# Nanobody substitutions against a helical site on a clostridial DUF4363 protein

A helical surface that mixes hydrophobic side chains with acidic and polar ones poses a chemical problem: a binder must cover the greasy parts without stranding charged groups away from water. The target here, a DUF4363 domain-containing protein from Clostridium, presented such a surface to a 114-residue nanobody. All structures and binding effects below came from a predictive model, not from laboratory experiments.

Target sequence: MKNILTSLGLFLALISFMFYSHIKLNKACIEIIDISENLEELISNEDWEGGYTKAIELIDSVTQSSTPLSLYINHTEFDNISSEAIKLTQYIETTDEEDSLASIHLIKFSAETMLKLQEIRLKNIF

Starting nanobody: DVQLQESGGGLVQAGGSLRLSCAASGSLESLPTAGWWRQAPGKEREFVARIKGGGVIYLADSVKGRFTISIDSAENTLALQMNRLKPEDTAVYYCFAVDQLAYWGQGTQVTVSS

In silico complex, binder last:
């Protein structure tokens, strides 16, 4: 029957999309964590211009990741990371090392948390 | 969403001047930051200049004293005045703005001949 084949086709498409979305989300989280670690090093060495450049790269990474995933995942965590990254740029512009490092650690923690939740989902398949 | 459109790029002799313009769909003065980046062939994007709300200006060390950035509130455009251009300034120049997210224009080519 065509209805059964159509339903099977839609099911397979949904499964493929879920797998694709999982891979993309993991890559986005890893990228955010890597940029955050680089930012931590830059700020700790008082490289404020390099820190600003890297913070903009962080916001751009979030922007590029959230746009293609916007229909498929909850925006809230990416919005939180983006808001904190905007605050980070202000701390960098005022050479506020303490608040800059605090913002970097919060961003990294948020991305690590998202990555761990994806790992828990895979383990629950057992 | 902020839509950005660059104009004013072209070919210029070394030592010459060029003025880039960026039209925005929203108020540039209400945004936390707007500015310019550039990308030379085979290189990563490089920060050039930015202006914050309130008029605070930041310039990359490589362009200090040669480039000027400003906002024309009446036209709602972001301008980059480039003076004493060098062949090293050859790149695609991108307008960018940061609100909740980062927004980029499509780029305008600037070529500085020796």
């Amino acid at each position: 029957m065509k209805n059964i084949l159509t339903s099977l086709g839609l099911f397979l498409a949904l499964i493929s999309f879920m797998f694709y979305s999982h891979i993309k989300l993991n890559k986005a989280c890893i990228e955010i964590i890597d940029i955050s670690e680089n930012l931590e090093e830059l700020i700790s060495n008082e490289d404020w211009e390099g820190g600003y450049t890297k913070a903009i790269e962080l916001i751009d990474s979030v922007t590029q990741s959230s746009t293609p995933l916007s229909l498929y995942i909850n925006h809230t965590e990416f919005d939180n990371i983006s808001s904190e990254a905007i605050k980070l740029t202000q701390y960098i512009e005022t050479t506020d090392e303490e608040d800059s490092l605090a913002s970097i650690h919060l961003i990294k923690f948020s991305a690590e948390t998202m990555l761990k939740l994806q790992e828990i989902r895979l383990k629950n398949i057992f | 969403d902020v839509q950005l459109q660059e104009s004013g790029g072209g070919l210029v002799q070394a030592g010459g001047s060029l003025r880039l313009s960026c039209a925005a769909s929203g108020s540039l003065e209400s945004l936390p930051t707007a500015g310019w980046w550039r990308q030379a062939p085979g290189k990563e994007r490089e920060f050039v200049a930015r202006i914050k709300g309130g008029g605070v200006i930041y310039l990359a060390d490589s362009v200090k004293g040669r480039f000027t950035i400003s906002i024309d509130s009446a036209e709602n455009t972001l301008a980059l005045q480039m003076n004493r251009l060098k062949p090293e300034d050859t790149a695609v120049y991108y307008c960018f703005a940061v609100d909740q997210l980062a927004y980029w224009g499509q780029g305008t080519q600037v070529t500085v001949s020796s």

Residues are numbered sequentially along each chain, not by an antibody scheme. Each step was compared with the parent sequence, the best design up to that point.

## The three CDR loops

The starting nanobody had no reliable pose on the target, so its contacts were unknown. The first step put valine in place of its Thr33 (CDR1) and phenylalanine in place of Asp99 (CDR3). The pair was predicted to be harmless but no help. The added hydrophobicity left the pose unresolved, and the parent was retained.

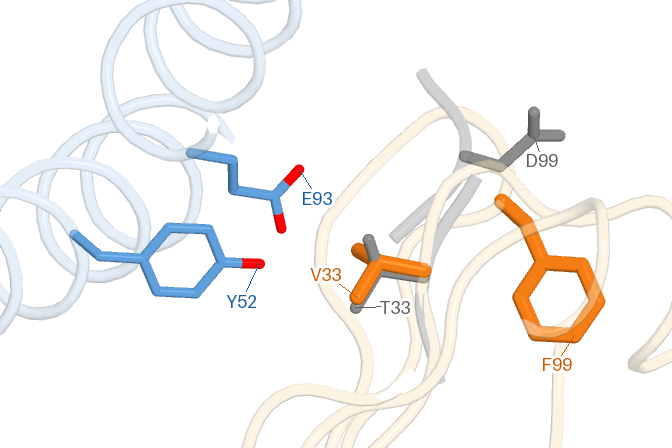
Valine in place of Thr33 and phenylalanine in place of Asp99, with target Tyr52 and Glu93; old side chains are gray, new ones orange and target residues blue. Here and below, any dashes link polar atoms that lie close in one sampled model; the text goes by what most predictions agree on, which may be fewer bonds.

Next came tyrosine in place of Lys52 (CDR2) and aspartate in place of Gln100 (CDR3), neither with known contacts. This was predicted to diminish binding and was dropped. Making the binder more negative might suit an acidic site poorly, but no pose emerged to support that idea.

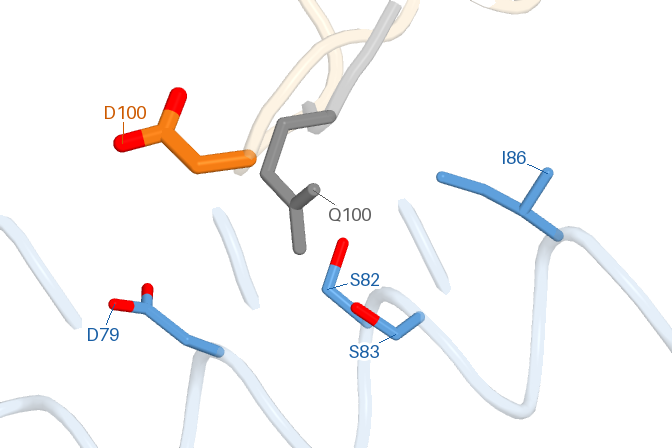
Aspartate in place of Gln100, with target Asp79, Ser82, Ser83 and Ile86.

The third step introduced glycine in place of Tyr58 (CDR2) and valine in place of Ala102 (CDR3), also without known partners. It was predicted to be harmful and was discarded. With the pose still uncertain, neither substitution could be singled out.

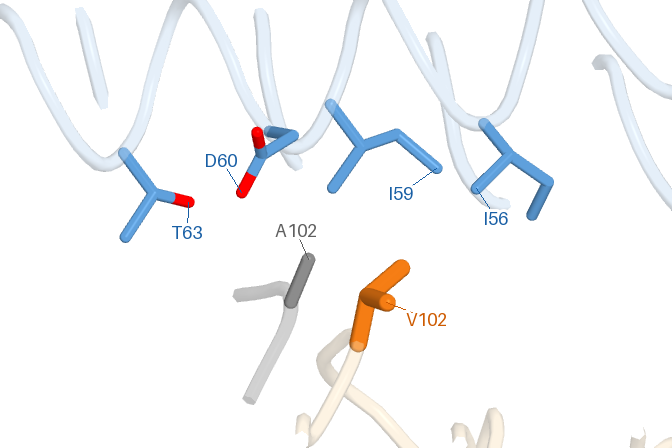
Valine in place of Ala102, with target Ile56, Ile59, Asp60 and Thr63.

Tyrosine in place of Lys52 was then tested alone. Predicted binding was about unchanged, no dependable pose appeared, and the parent stood. The second step's loss therefore probably involved Asp100, alone or in combination.

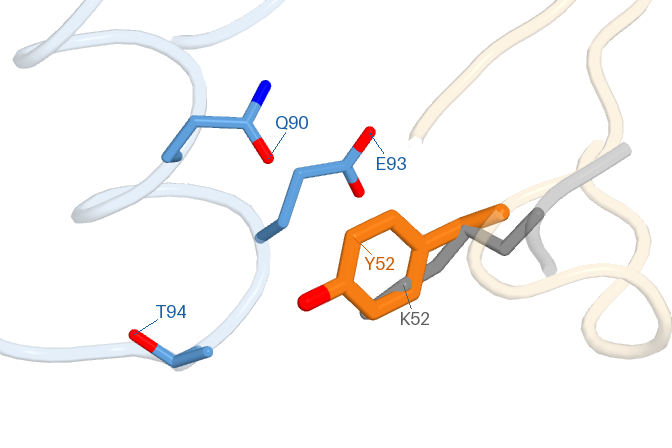
Tyrosine in place of Lys52, with the old binder laid onto the new pose beside target Gln90, Glu93 and Thr94.

## CDR1 and CDR3

The fifth step placed isoleucine in place of Pro32, a CDR1 residue with no assignable contacts. The substitution was predicted to be neutral and was not kept. Ile32 did pack against target Ile86, but this hydrophobic contact was evidently insufficient.

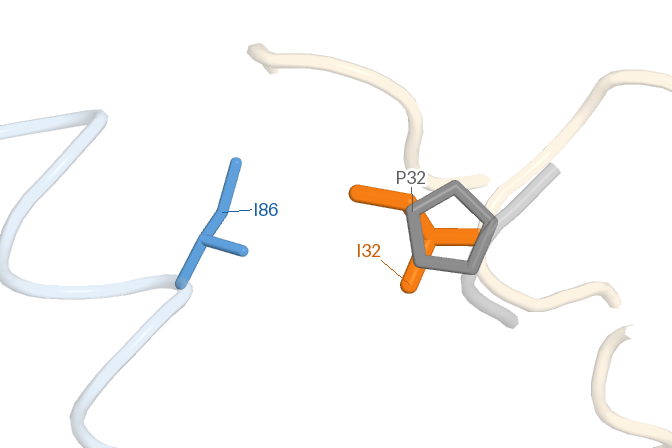
Isoleucine in place of Pro32, with target Ile86.

Isoleucine in place of Pro32 was then combined with leucine in place of Ala102, whose partners were likewise unknown. Together they were predicted to boost binding, and both entered the parent sequence. Leu102 packed against target Ile59 and Asp60, while Ile32 only grazed Ile86 and Gln90. Since Ile32 alone had made no difference, leucine's longer hydrophobic reach probably mattered, although it may have needed Ile32.

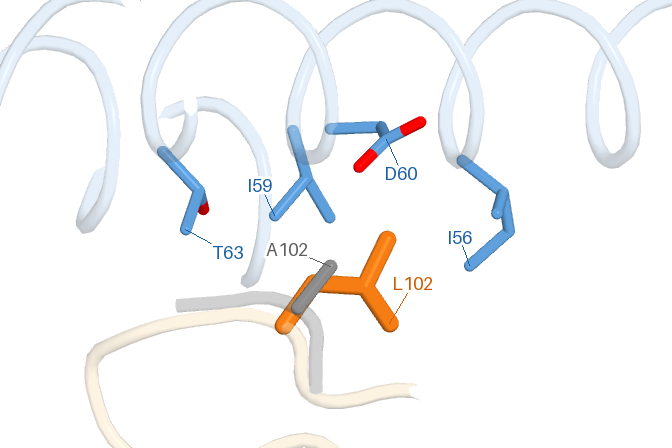
Leucine in place of Ala102, with target Ile56, Ile59, Asp60 and Thr63.

## CDR2 and the neighbouring loops

The seventh step put lysine in place of Arg50, glutamate in place of Tyr58 and lysine in place of Phe96. Arg50, in CDR2, had packed against target Tyr52 and Glu93, forming a hydrogen bond to the first and a salt bridge to the second. Tyr58 had rested on Glu93, and Phe96, in CDR3, had brushed target Tyr52 and Ile56.

The set was predicted to be severely harmful and was rejected. The pose became unreliable. Plausible causes included losing arginine's broad hydrogen-bonding group, placing an acid beside Glu93 and bringing a charge near Ile56.

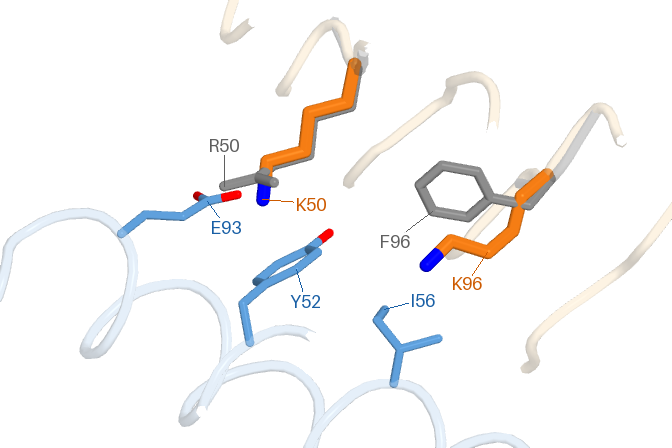
Lysine in place of Arg50 and of Phe96, with the variant laid onto the earlier pose beside target Tyr52, Ile56 and Glu93.

Valine in place of Ile32 shortened a side chain that lightly touched target Ile86 and Gln90. The predicted effect was negligible, and isoleucine stayed. Valine kept only the faint Gln90 contact, suggesting that the extra carbon contributed little.

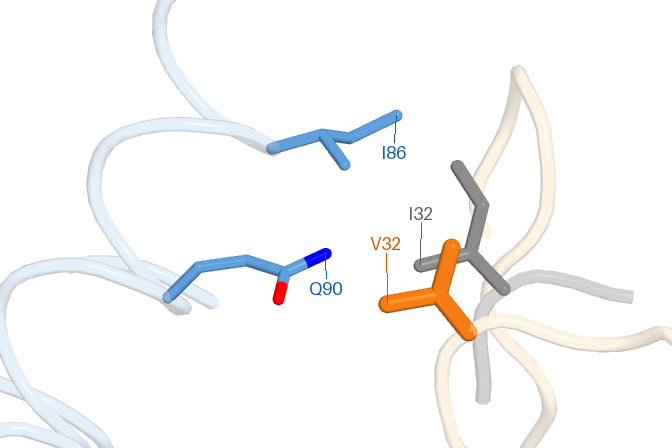
Valine in place of Ile32, with target Ile86 and Gln90.

Glycine in place of Asp99 altered a CDR3 residue in marginal contact with target Ile86. This was predicted to be helpful and was carried forward. The contact remained marginal and did not explain the gain. Removing a negative charge or freeing the loop backbone may have been responsible.

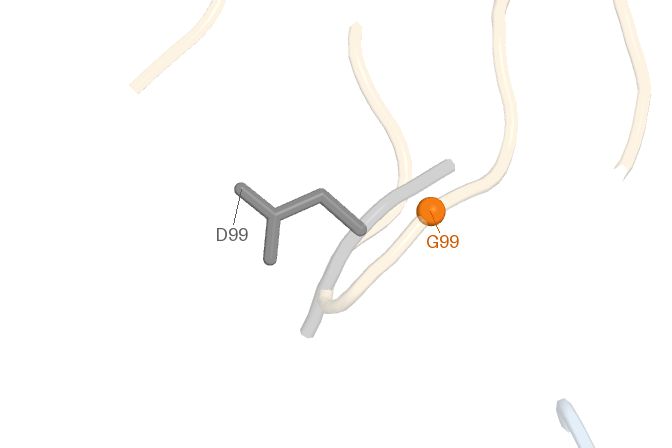
Glycine in place of Asp99, with no target residue close enough to be drawn.

Phenylalanine in place of Tyr58 removed the hydroxyl from a ring lying against target Glu93. The change was predicted to be harmless, with no gain, so tyrosine remained. Phe58 made no consistent contact, implying that the original packing was worth little.

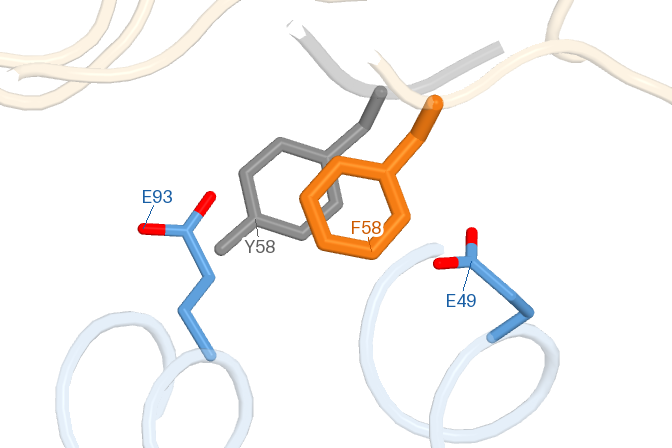
Phenylalanine in place of Tyr58, with target Glu49 and Glu93.

The eleventh step introduced phenylalanine in place of Arg50 and tryptophan in place of both Tyr58 and Leu59. Arg50 had packed on target Tyr52 and paired with Glu93, Tyr58 had also touched Glu93, and Leu59 had no regular partner.

The three aromatics were predicted to diminish binding and were not adopted. Phe50 packed on target Tyr52, Trp58 lay against target Glu49 and Tyr52, and Trp59 skimmed Glu49. Binder Thr33 gained a hydrogen bond to Glu93, but the salt bridges from Arg50 and Lys52 both disappeared. Ring packing apparently could not replace charge pairing.

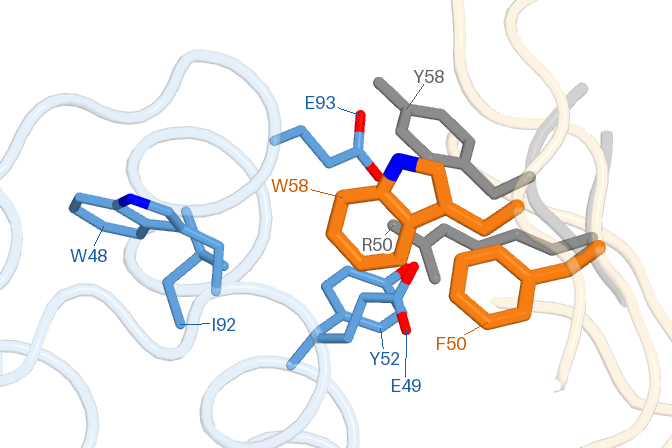
Tryptophan in place of Tyr58 and phenylalanine in place of Arg50, with target Trp48, Glu49, Tyr52, Ile92 and Glu93.

Isoleucine in place of Leu59, which lacked a stable contact, was paired with proline in place of Leu102, which sat against target Ile59 and Asp60. The variant was predicted to diminish binding sharply and was abandoned. No reliable pose survived. Proline was the likelier cause, since it shortens the side chain and constrains the backbone, but it was not tested alone.

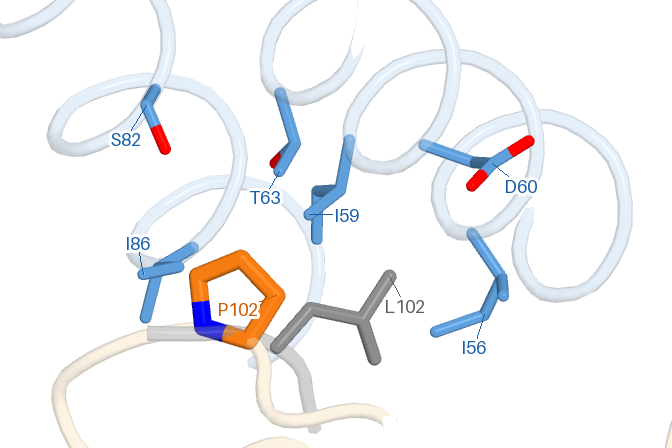
Proline in place of Leu102, with target Ile56, Ile59, Asp60, Thr63, Ser82 and Ile86.

The thirteenth step combined tyrosine in place of Lys52 with arginine in place of Tyr58. Lys52 had formed a hydrogen bond to target Gln90 and a salt bridge to Glu93, and both old residues had packed on Glu93.

A large boost in binding was predicted, and the variant became the parent sequence. Binder Tyr52 packed on Glu93, while Arg58 formed a salt bridge with its side chain and a hydrogen bond to its backbone. The positive charge had effectively moved to a position where it could hold Glu93 in two ways. The earlier test of tyrosine alone used a parent without a settled pose, so credit remained with the pair.

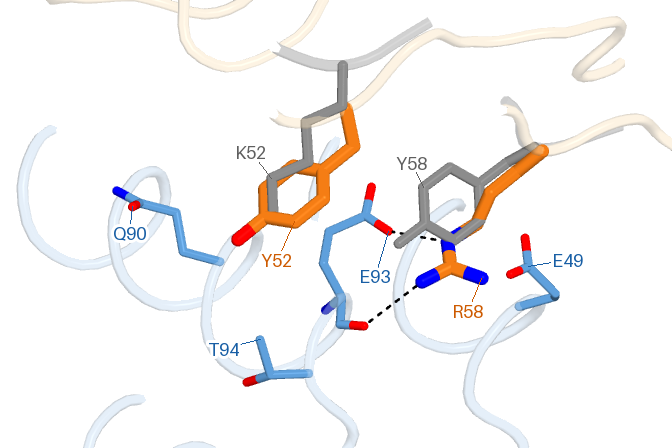
Tyrosine in place of Lys52 and arginine in place of Tyr58, with target Glu49, Gln90, Glu93 and Thr94.

Tyrosine in place of Arg50 was then tried with phenylalanine in place of binder Tyr52. Arg50 had bridged target Glu49 and Glu93 while packing on target Tyr52, and binder Tyr52 had leaned on Glu93.

This was predicted to be very harmful, and the parent was kept. Both new rings preserved the packing, but position 50 lost its salt bridges, and binder Asp61 now lay near the like-charged Glu49. Uncompensated negative charge was the probable reason, though the missing hydroxyl at position 52 may have contributed.

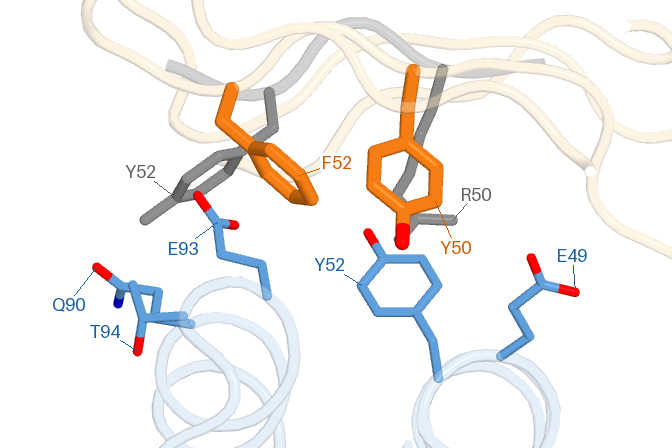
Tyrosine in place of Arg50 and phenylalanine in place of binder Tyr52, with target Glu49, Tyr52, Gln90, Glu93 and Thr94.

## The interface rim

Aspartate in place of Gln100, which just reached target Ile86, was revisited alone. It was predicted to be harmless here but brought no advantage and was left out. Asp100 touched Ile86 just as lightly, consistent with a peripheral position that tolerated charge in this parent.

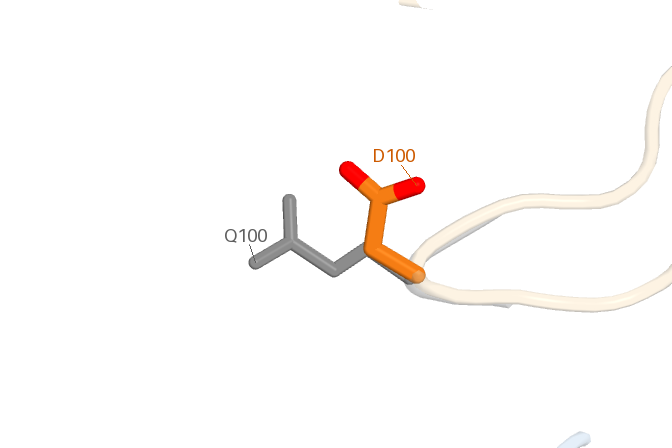
Aspartate in place of Gln100, with no target residue near enough to be shown.

The sixteenth step put valine in place of Ala34 (CDR1), lysine in place of Gly53 (CDR2) and alanine in place of Leu101 (CDR3). Of the old residues, only Leu101 had a contact, a slight one with target Ile86.

The combination was predicted to be helpful and was retained. Val34 had no steady target partner, Lys53 grazed Gln90 and Ala101 still brushed Ile86. These contacts did not account for the gain, which may have reflected loop shape or added positive charge.

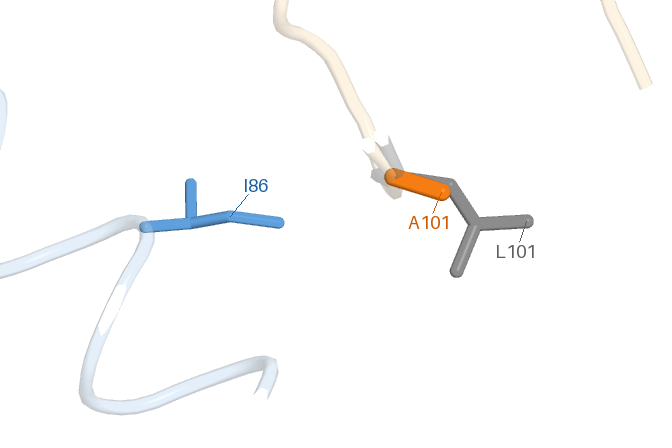
Alanine in place of Leu101, with target Ile86.

## The complete interface

That variant was the best overall, with a confidently modelled interface and far better predicted binding than the start. It carried Ile32, Val34, Tyr52, Lys53, Arg58, Gly99, Ala101 and Leu102.

Final nanobody: DVQLQESGGGLVQAGGSLRLSCAASGSLESLITVGWWRQAPGKEREFVARIYKGGVIRLADSVKGRFTISIDSAENTLALQMNRLKPEDTAVYYCFAVGQALYWGQGTQVTVSS

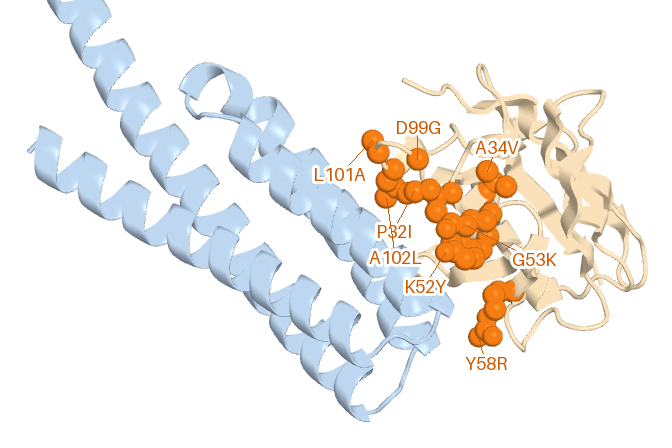
The whole final complex, with the target pale blue, the binder pale orange and side chains that differ from the start as orange spheres.

The predictions favored positive charge facing the target's glutamates. Binder Arg50 paired with Glu49 and Glu93 while packing on target Tyr52. Arginine at position 58 was favored together with tyrosine at 52, which packed on Glu93.

On the target's Ile56, Ile59 and Asp60 patch, the predictions favored a hydrophobic side chain with leucine's reach at binder position 102. Framework residues, never varied, completed this patch: Trp37 packed on target Thr53 and Ile56, Trp104 covered Ile56 and hydrogen-bonded to Asp60, and Arg45 formed a salt bridge with Asp60. At the rim, binder Val98 met target Ile86 and Ile32 met Gln90, with glycine preferred to aspartate at 99.

The predictions disfavored every variant that replaced Arg50, as well as those with glutamate at 58 or proline at 102, although each was tested only alongside other substitutions.